Side-chain swaps in a nanobody against a MafI family immunity protein

A lone histidine, the only one in the target sequence, marked the site studied on this MafI family immunity protein. It lay on a largely helical surface where acidic side chains mingled with leucine, isoleucine and small polar residues. The binder was a 117-residue nanobody (VHH). All structures and binding effects described here were inferred by computation, and none was observed in an experiment.

Target sequence: MIELEKRMQAVLDEISEYLAPDTEGNVRELLVHGEAGIALELLCTQLVEFDIAIPMKIKEQLAVFAEDMGMEVSELQELKAFTGVSRDGFY

Starting nanobody: QVQLQESGGGLVQPGGSLRLSCAASGSIDDSNVLGWYRQAPGKQREPVAISITEDKAIYAEPVKGRFTISRDNAQNKVYLQMNSLKPEDTAVYYCWLWDRSRKRISWGQGTQVTVSS

Computed backbone of the complex, before any changes:
């Protein structure tokens, strides 16, 4: 769980520019309090709700986190992903 | 989708207390995660408190020990008891609700809290 928390923090650092600040803050707060499963679920829910596209590499890492925790997060299938640089108009 | 409305904000002197309320239009149960955010002038919104279950809550470091989140599922309300208020606590406070079963997140409209002499 500590190793997983560090990996999730690194992902959040990489995608910080795509996230609304309140999304990022909630996810980080849950994560630092040992709620990695809830943090992952919330992150995916907010990415889908706000229609935020993320790098395909990051979507794949989120799927690995879910697998490592033995979770099903249905929003993972709904995540929009891209290859290359960030998209205009995202928060 | 649940509608949320905050109340209880106002002007208070340093060291004072306020209790914020958030009324939800729909049912609240233990599958819901609830919380409070705040946004000070010129700053990003930041988490304040998150009620994960009725028995488990987490708090941002600046408010730990001074603020308490609670919920009343029977009345569909969430509260934030704020004690020992400081000028740094001046912000618009927002409640939010995450209905995990419906995969929906709702945000309130905010209530102003001003801590000033």
């Amino acid at each position: 769980m500590i190793e997983l928390e560090k990996r999730m923090q690194a992902v959040l650092d990489e995608i910080s520019e795509y996230l609304a600040p309140d999304t990022e803050g909630n996810v980080r707060e849950l994560l630092v309090h040992g709620e990695a499963g809830i943090a992952l679920e919330l992150l995916c829910t907010q990415l889908v709700e706000f229609d935020i596209a993320i790098p395909m590499k990051i979507k794949e890492q989120l799927a690995v986190f879910a697998e490592d925790m033995g979770m099903e997060v249905s929003e993972l299938q709904e995540l929009k992903a891209f290859t290359g640089v960030s998209r205009d108009g995202f928060y | 989708q649940v509608q949320l409305q905050e109340s209880g904000g106002g002007l208070v002197q340093p060291g004072g207390s306020l209790r914020l309320s958030c009324a939800a239009s729909g049912s609240i149960d233990d599958s819901n995660v609830l919380g409070w955010y705040r946004q000070a002038p010129g700053k990003q919104r930041e988490p304040v408190a998150i009620s994960i279950t009725e028995d488990k809550a987490i708090y941002a470091e600046p408010v730990k020990g001074r603020f308490t989140i609670s919920r009343d599922n029977a009345q569909n309300k969430v509260y934030l008891q704020m004690n020992s208020l400081k000028p740094e606590d001046t912000a618009v406070y927002y409640c939010w609700l995450w209905d995990r079963s419906r995969k929906r997140i709702s945000w309130g409209q905010g209530t102003q809290v001003t801590v000033s002499s």

Residues are numbered sequentially along each chain, not by an antibody scheme. In the starting model, the nanobody's framework met the target from P21 to E29, CDR2 lay against the stretch around the histidine, H33, and CDR3 reached the helix running from I38 to Q46. Each variant was built on the best design so far, called the template, and compared with it.

1. With K56L in CDR2, the interaction with the target was predicted to be essentially unaffected. The lysine had formed a salt bridge with target E35, which the leucine only grazed, and framework Y37 also lost its side-chain hydrogen bond and packing with target N26. The salt bridge therefore seemed dispensable, perhaps because water competes well for exposed charges. The template kept K56.

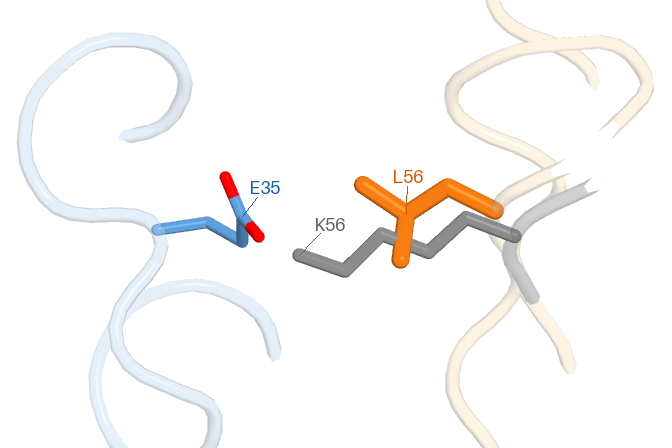
The K56L swap beside target E35, with the old side chain in gray, the new one in orange and target residues in blue. Only one of the repeated predictions is pictured each time, with dashes for its possible hydrogen bonds; only those that persist from model to model count as bonds in the text.

2. The W98V swap in CDR3 sharply decreased predicted affinity. The tryptophan had rested on target I38, E41 and L42, whereas the variant could not be placed on the target with confidence. Valine is also hydrophobic, but was probably too short to cover this stretch of helix. W98 stayed.

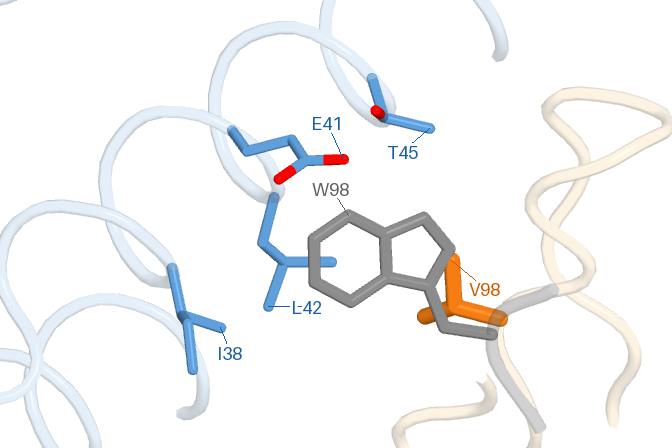
W98V laid onto the earlier design's pose, with target I38, E41, L42 and T45.

3. In the variant combining I58K in CDR2 and I105G in CDR3, modelled recognition was far poorer than in the template. I58 had packed against target E29, L30 and H33, and I105 against Q46. No reliable complex emerged. Adding a charge at one nonpolar contact and removing the side chain at another could each have done harm, and both swaps were dropped.

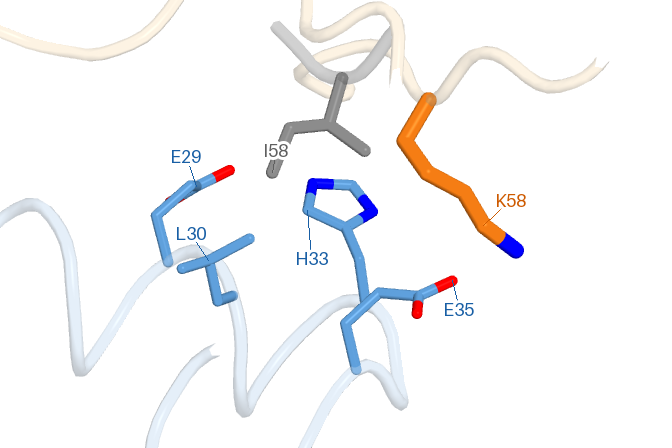
Position 58 in the I58K swap, with target E29, L30, H33 and E35.

4. Next to the template, the W96Q variant in CDR3 was predicted to bind better. The tryptophan had leaned on target N26, while the glutamine scarcely reached it, and binder K56 gained packing against target E35. These contacts did not readily explain the gain, though a smaller polar side chain may have sat more comfortably beside the asparagine. This variant became the template.

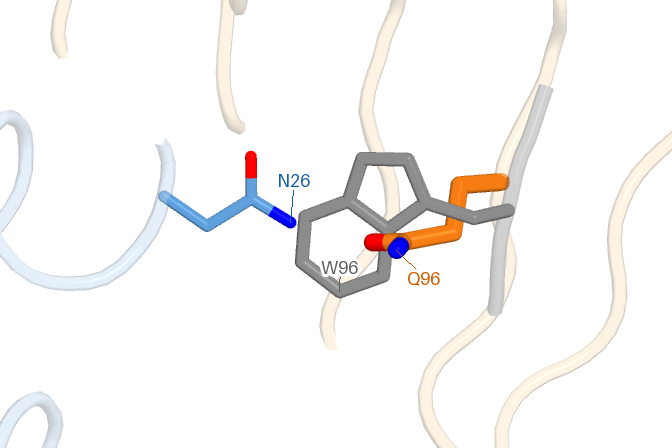
The W96Q swap beside target N26.

5. When CDR2 carried I52V, the computed interaction suffered. Isoleucine had touched both L30 and E35 of the target, and valine reached only E35. The missing methyl group apparently gave useful nonpolar reach at this position, so I52 was retained.

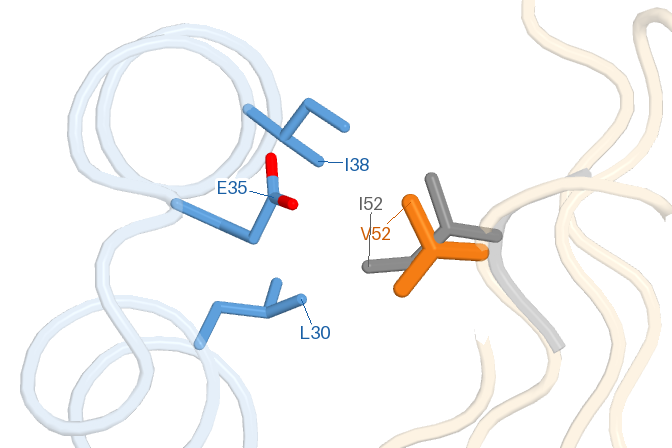
The I52V swap among target L30, E35 and I38.

6. The W98F swap in CDR3 increased predicted affinity. Phenylalanine preserved the packing on target I38, E41 and L42 and added T45. Nearby, binder V33 and R100 came to rest on target I38, and I105 on L42, although K56 gave up its packing on E35 and I58 its packing on E29. The smaller ring probably still covered the helix, as valine could not, while letting its neighbours settle closer. F98 joined Q96 in the template.

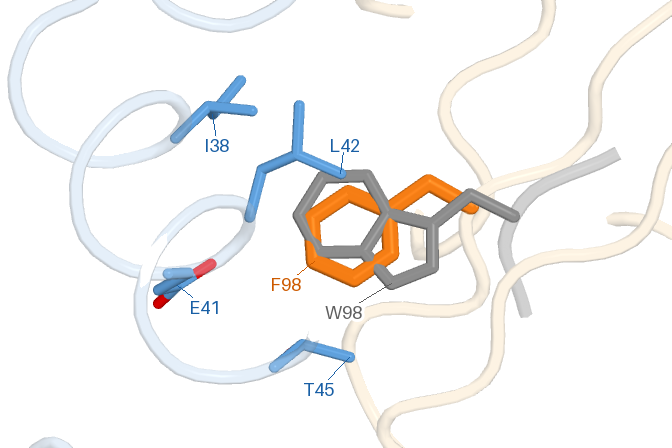
The W98F swap against target I38, E41, L42 and T45.

7. With I50V in CDR2 and R100H in CDR3, predicted recognition was much poorer. I50 had packed on target L30, while R100 had lain against I38 and formed a salt bridge with E41. The variant had no dependable binding arrangement. Valine shortens the first side chain, and histidine lacks arginine's reach and steady positive charge, but their effects could not be separated. Neither was kept.

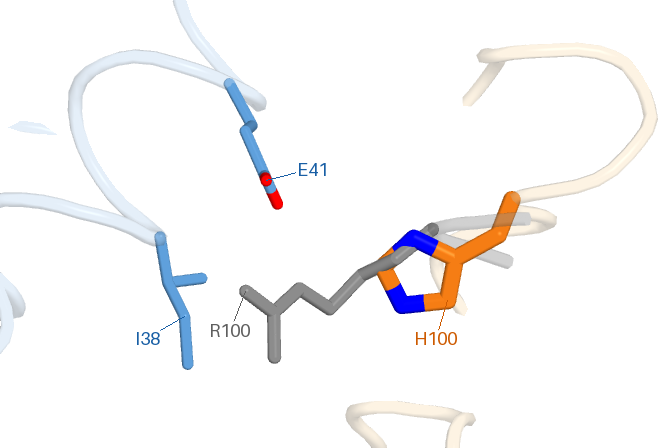
R100H laid onto the earlier design's pose, with target I38 and E41.

8. The variant pairing I50V with I58L, both in CDR2, was expected to bind far worse than the template. Both isoleucines had touched target L30. Afterwards V50 made no lasting contact, L58 held only target H33, and framework Y37 lost its hydrogen bond to target N26. Leaving L30 uncovered was a plausible cause. I50V had now appeared in two heavy losses, but never alone, so it remained only a suspect. The template stood.

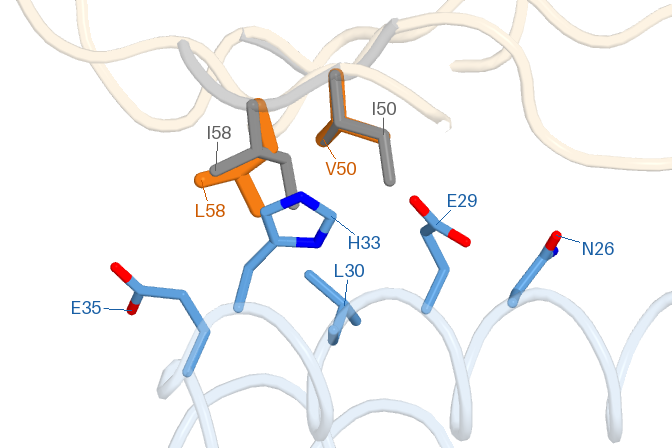
The I58L and I50V swaps, with target N26, E29, L30, H33 and E35.

9. With F98E in CDR3, the modelled interaction suffered severely. The ring had spanned target I38, E41, L42 and T45, and without it no convincing complex was found. Glutamate would offer little nonpolar surface and bring a negative charge close to E41. Together with the valine result, this suggested that the position needed an aromatic ring. F98 remained.

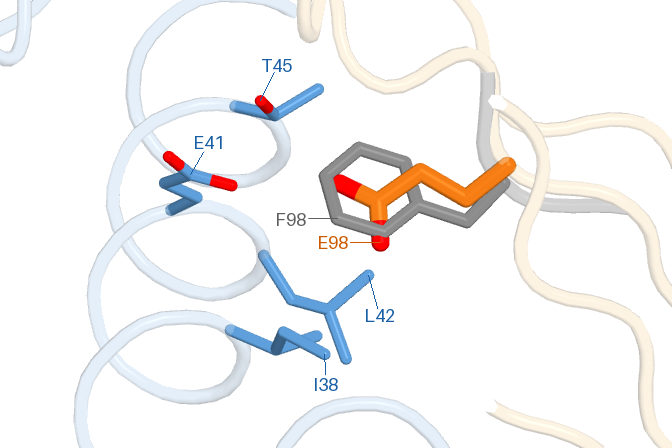
F98E laid onto the earlier design's pose, with target I38, E41, L42 and T45.

10. Swapping Y59F in CDR2 together with K103T in CDR3 lowered predicted affinity. Position 59 kept its backbone hydrogen bond with target H33, and T103 both packed on target E75, as the lysine had, and hydrogen-bonded to it. The contacts thus did not account for the decline. Losing a positive charge near an acidic surface, or losing the tyrosine hydroxyl, might have contributed. Both swaps were set aside.

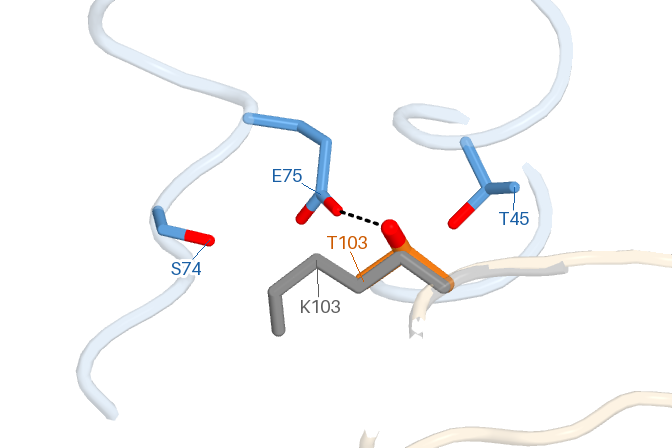
The K103T swap, with target T45, S74 and E75.

11. In the variant with I58K in CDR2 and Q96H in CDR3, computed recognition fell far below the template's. K58 kept target H33 but lost L30. Q96, which in this template hydrogen-bonded to target N26, gave way to a histidine that hardly touched it. New packing of binder R45 on D22 and I50 on E29 did not compensate. The lysine's charge or the lost hydrogen bond could have been responsible, and the template was unchanged.

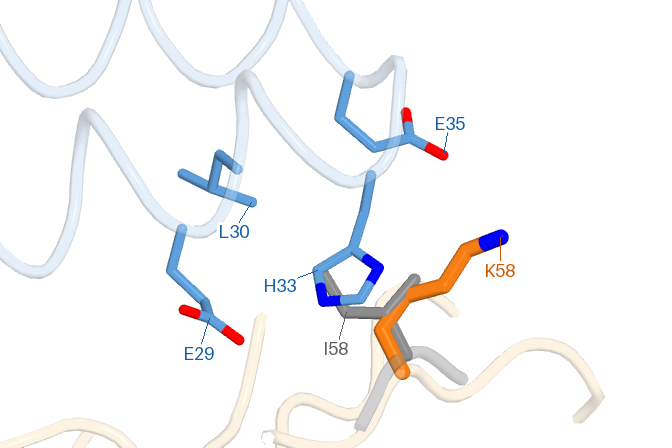
The I58K swap, with target E29, L30, H33 and E35.

12. Next to the template, the I105Q variant in CDR3 was predicted to bind worse. Isoleucine had packed on target L42, T45 and Q46. Glutamine replaced that packing with a hydrogen bond to Q46, and framework Y37 lost its hydrogen bond to target N26. A flexible polar side chain seemed a poor substitute for a branched nonpolar one here, and I105 was kept.

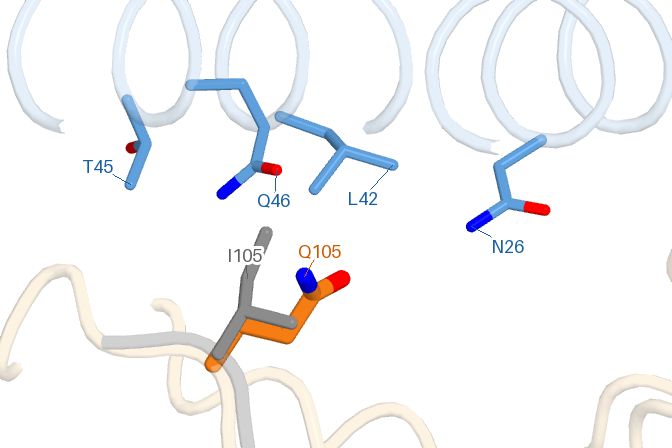
The I105Q swap, with target N26, L42, T45 and Q46.

13. With I58V in CDR2, the predicted interaction was about the same. Valine stayed on target H33 and let go of L30, while binder I50 picked up target E29. Contact between position 58 and L30 was therefore apparently optional, at least with I50 present, and its loss alone was unlikely to explain variants 8 and 11. The template kept I58.

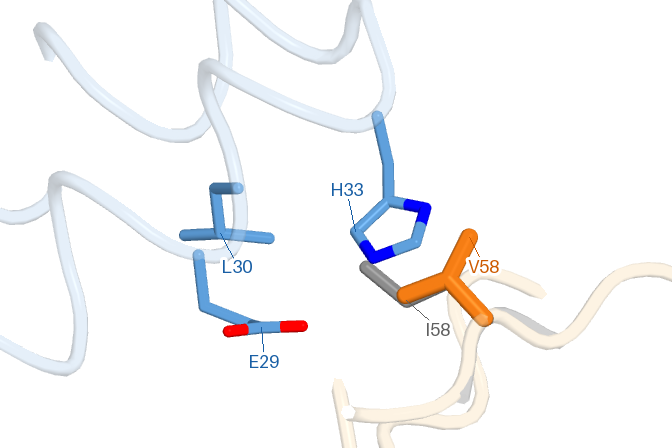
The I58V swap, with target E29, L30 and H33.

14. The R104H swap in CDR3 left predicted affinity roughly matched to the template's. Arginine and histidine alike only brushed target T45. Position 104 appeared to lie at the fringe of the interface, where its charge mattered little. The swap was not carried forward.

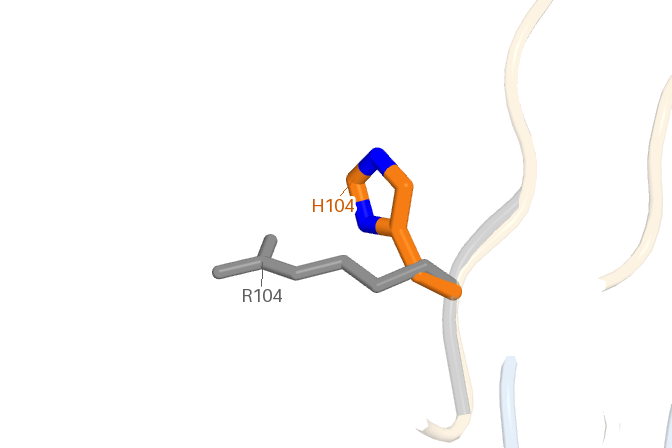
The R104H swap, with no target residue near enough to be drawn.

15. With V33Y in CDR1 and I52N in CDR2, modelled recognition was far poorer. Binder V33 had packed on target I38, and I52 in this template lay on E35 and I38. The variant found no trustworthy position on the target. Tyrosine may have crowded I38, and asparagine would have brought a polar group against it, but either or both could have mattered. Neither was adopted.

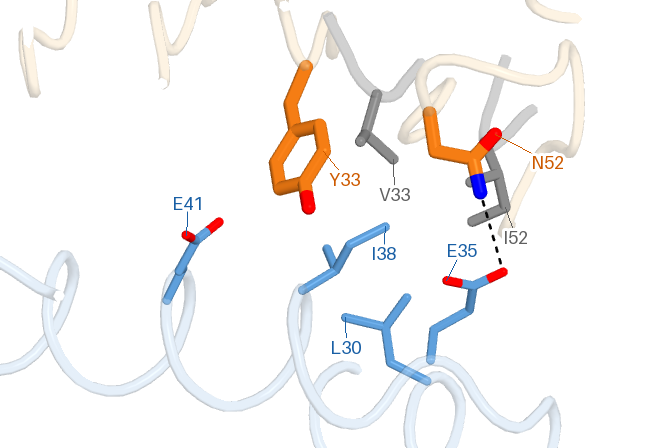
The I52N and V33Y swaps, with target L30, E35, I38 and E41.

16. The V33L variant in CDR1 was expected to bind much worse than the template. Leucine kept the contact with target I38 and even reached L30, but binder F98 lost I38 and I105 lost T45. The extra bulk seemed to displace CDR3 from the helix, a reading that also fitted the tyrosine variant. V33 stayed.

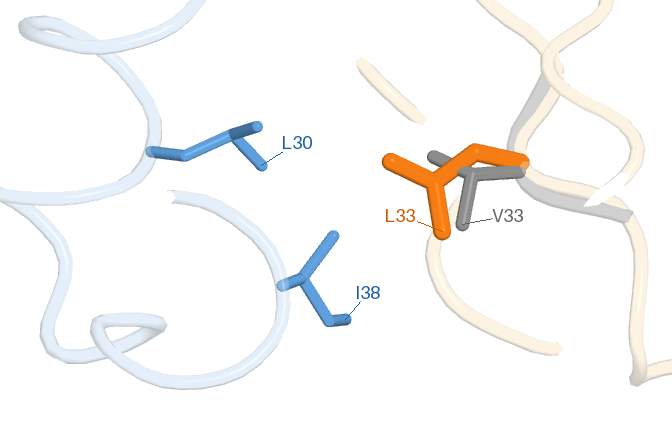
The V33L swap, with target L30 and I38.

17. With K103R and I105Q together in CDR3, the computed interaction suffered. Where lysine had simply packed on target E75, arginine packed on and formed salt bridges with both E41 and E75, and hydrogen-bonded to the backbone of E72. Q105 again traded packing on L42, T45 and Q46 for a hydrogen bond to Q46. Since I105Q alone had also been worse, the arginine's added contacts did not rescue it, and K103R's own value remained unknown. Both were dropped.

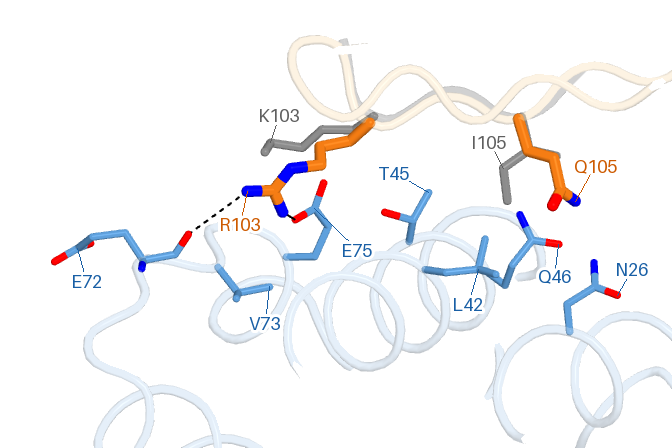
The K103R and I105Q swaps, with target N26, L42, T45, Q46, E72, V73 and E75.

18. Combining S101R and I105V in CDR3 increased predicted affinity. Neither serine nor arginine at 101 held a stable contact with the target, and V105 kept Q46 while releasing L42 and T45. The contacts did not explain the gain. Added positive charge may have suited the acidic target, or valine may have fitted more easily, but neither swap was tested alone. The result did suggest that glutamine's drawback at 105 went beyond losing L42 and T45. Both swaps entered the template.

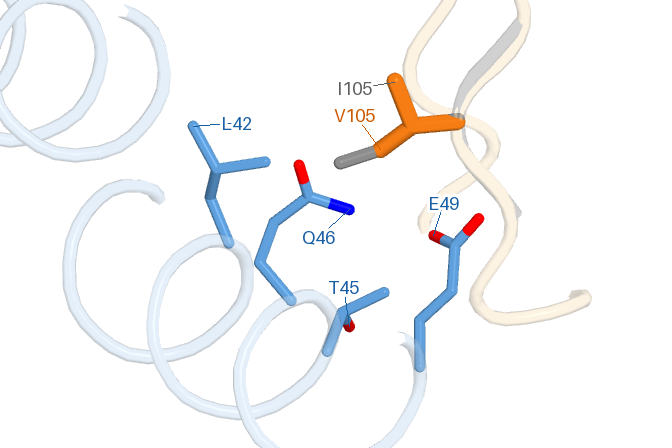
The I105V swap, with target L42, T45, Q46 and E49.

The best design overall carried W96Q, W98F, S101R and I105V. It was predicted to bind far better than the starting nanobody, with moderate confidence in the modelled interface.

Final nanobody: QVQLQESGGGLVQPGGSLRLSCAASGSIDDSNVLGWYRQAPGKQREPVAISITEDKAIYAEPVKGRFTISRDNAQNKVYLQMNSLKPEDTAVYYCQLFDRRRKRVSWGQGTQVTVSS

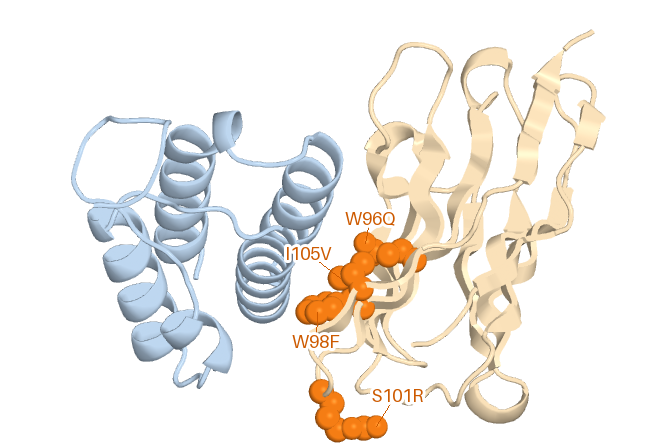
The whole final complex, with the target in pale blue, the binder in pale orange and the side chains that differ from the start as orange spheres.

For this target, the predictions favored closely fitted nonpolar cover over L30, I38 and L42. The clearest requirement was an aromatic ring at binder position 98, with phenylalanine preferred to tryptophan. Beside it, position 33 needed to stay as small as valine, and position 52 did better with isoleucine than valine. I50 on target L30 and R100 on I38 and E41 looked worth preserving, though they were only changed in pairs. Position 58, against target H33, accepted isoleucine or valine. Glutamine was preferred to tryptophan at 96, near target N26, and a branched nonpolar side chain to glutamine at 105, against Q46. Binder positions 56 and 104 each tolerated a swap, while framework Y37, Q44, R45 and P47 lined the region from target P21 to E29 and were never varied.

The predictions argued against a short or acidic residue at 98, extra bulk at 33 and a polar side chain at 105, with more tentative warnings about lysine at 58 and valine at 50. Despite the acidic surface, gaining a salt bridge or hydrogen bond was no guarantee of better predicted binding, and the fit around target I38 appeared to count for more.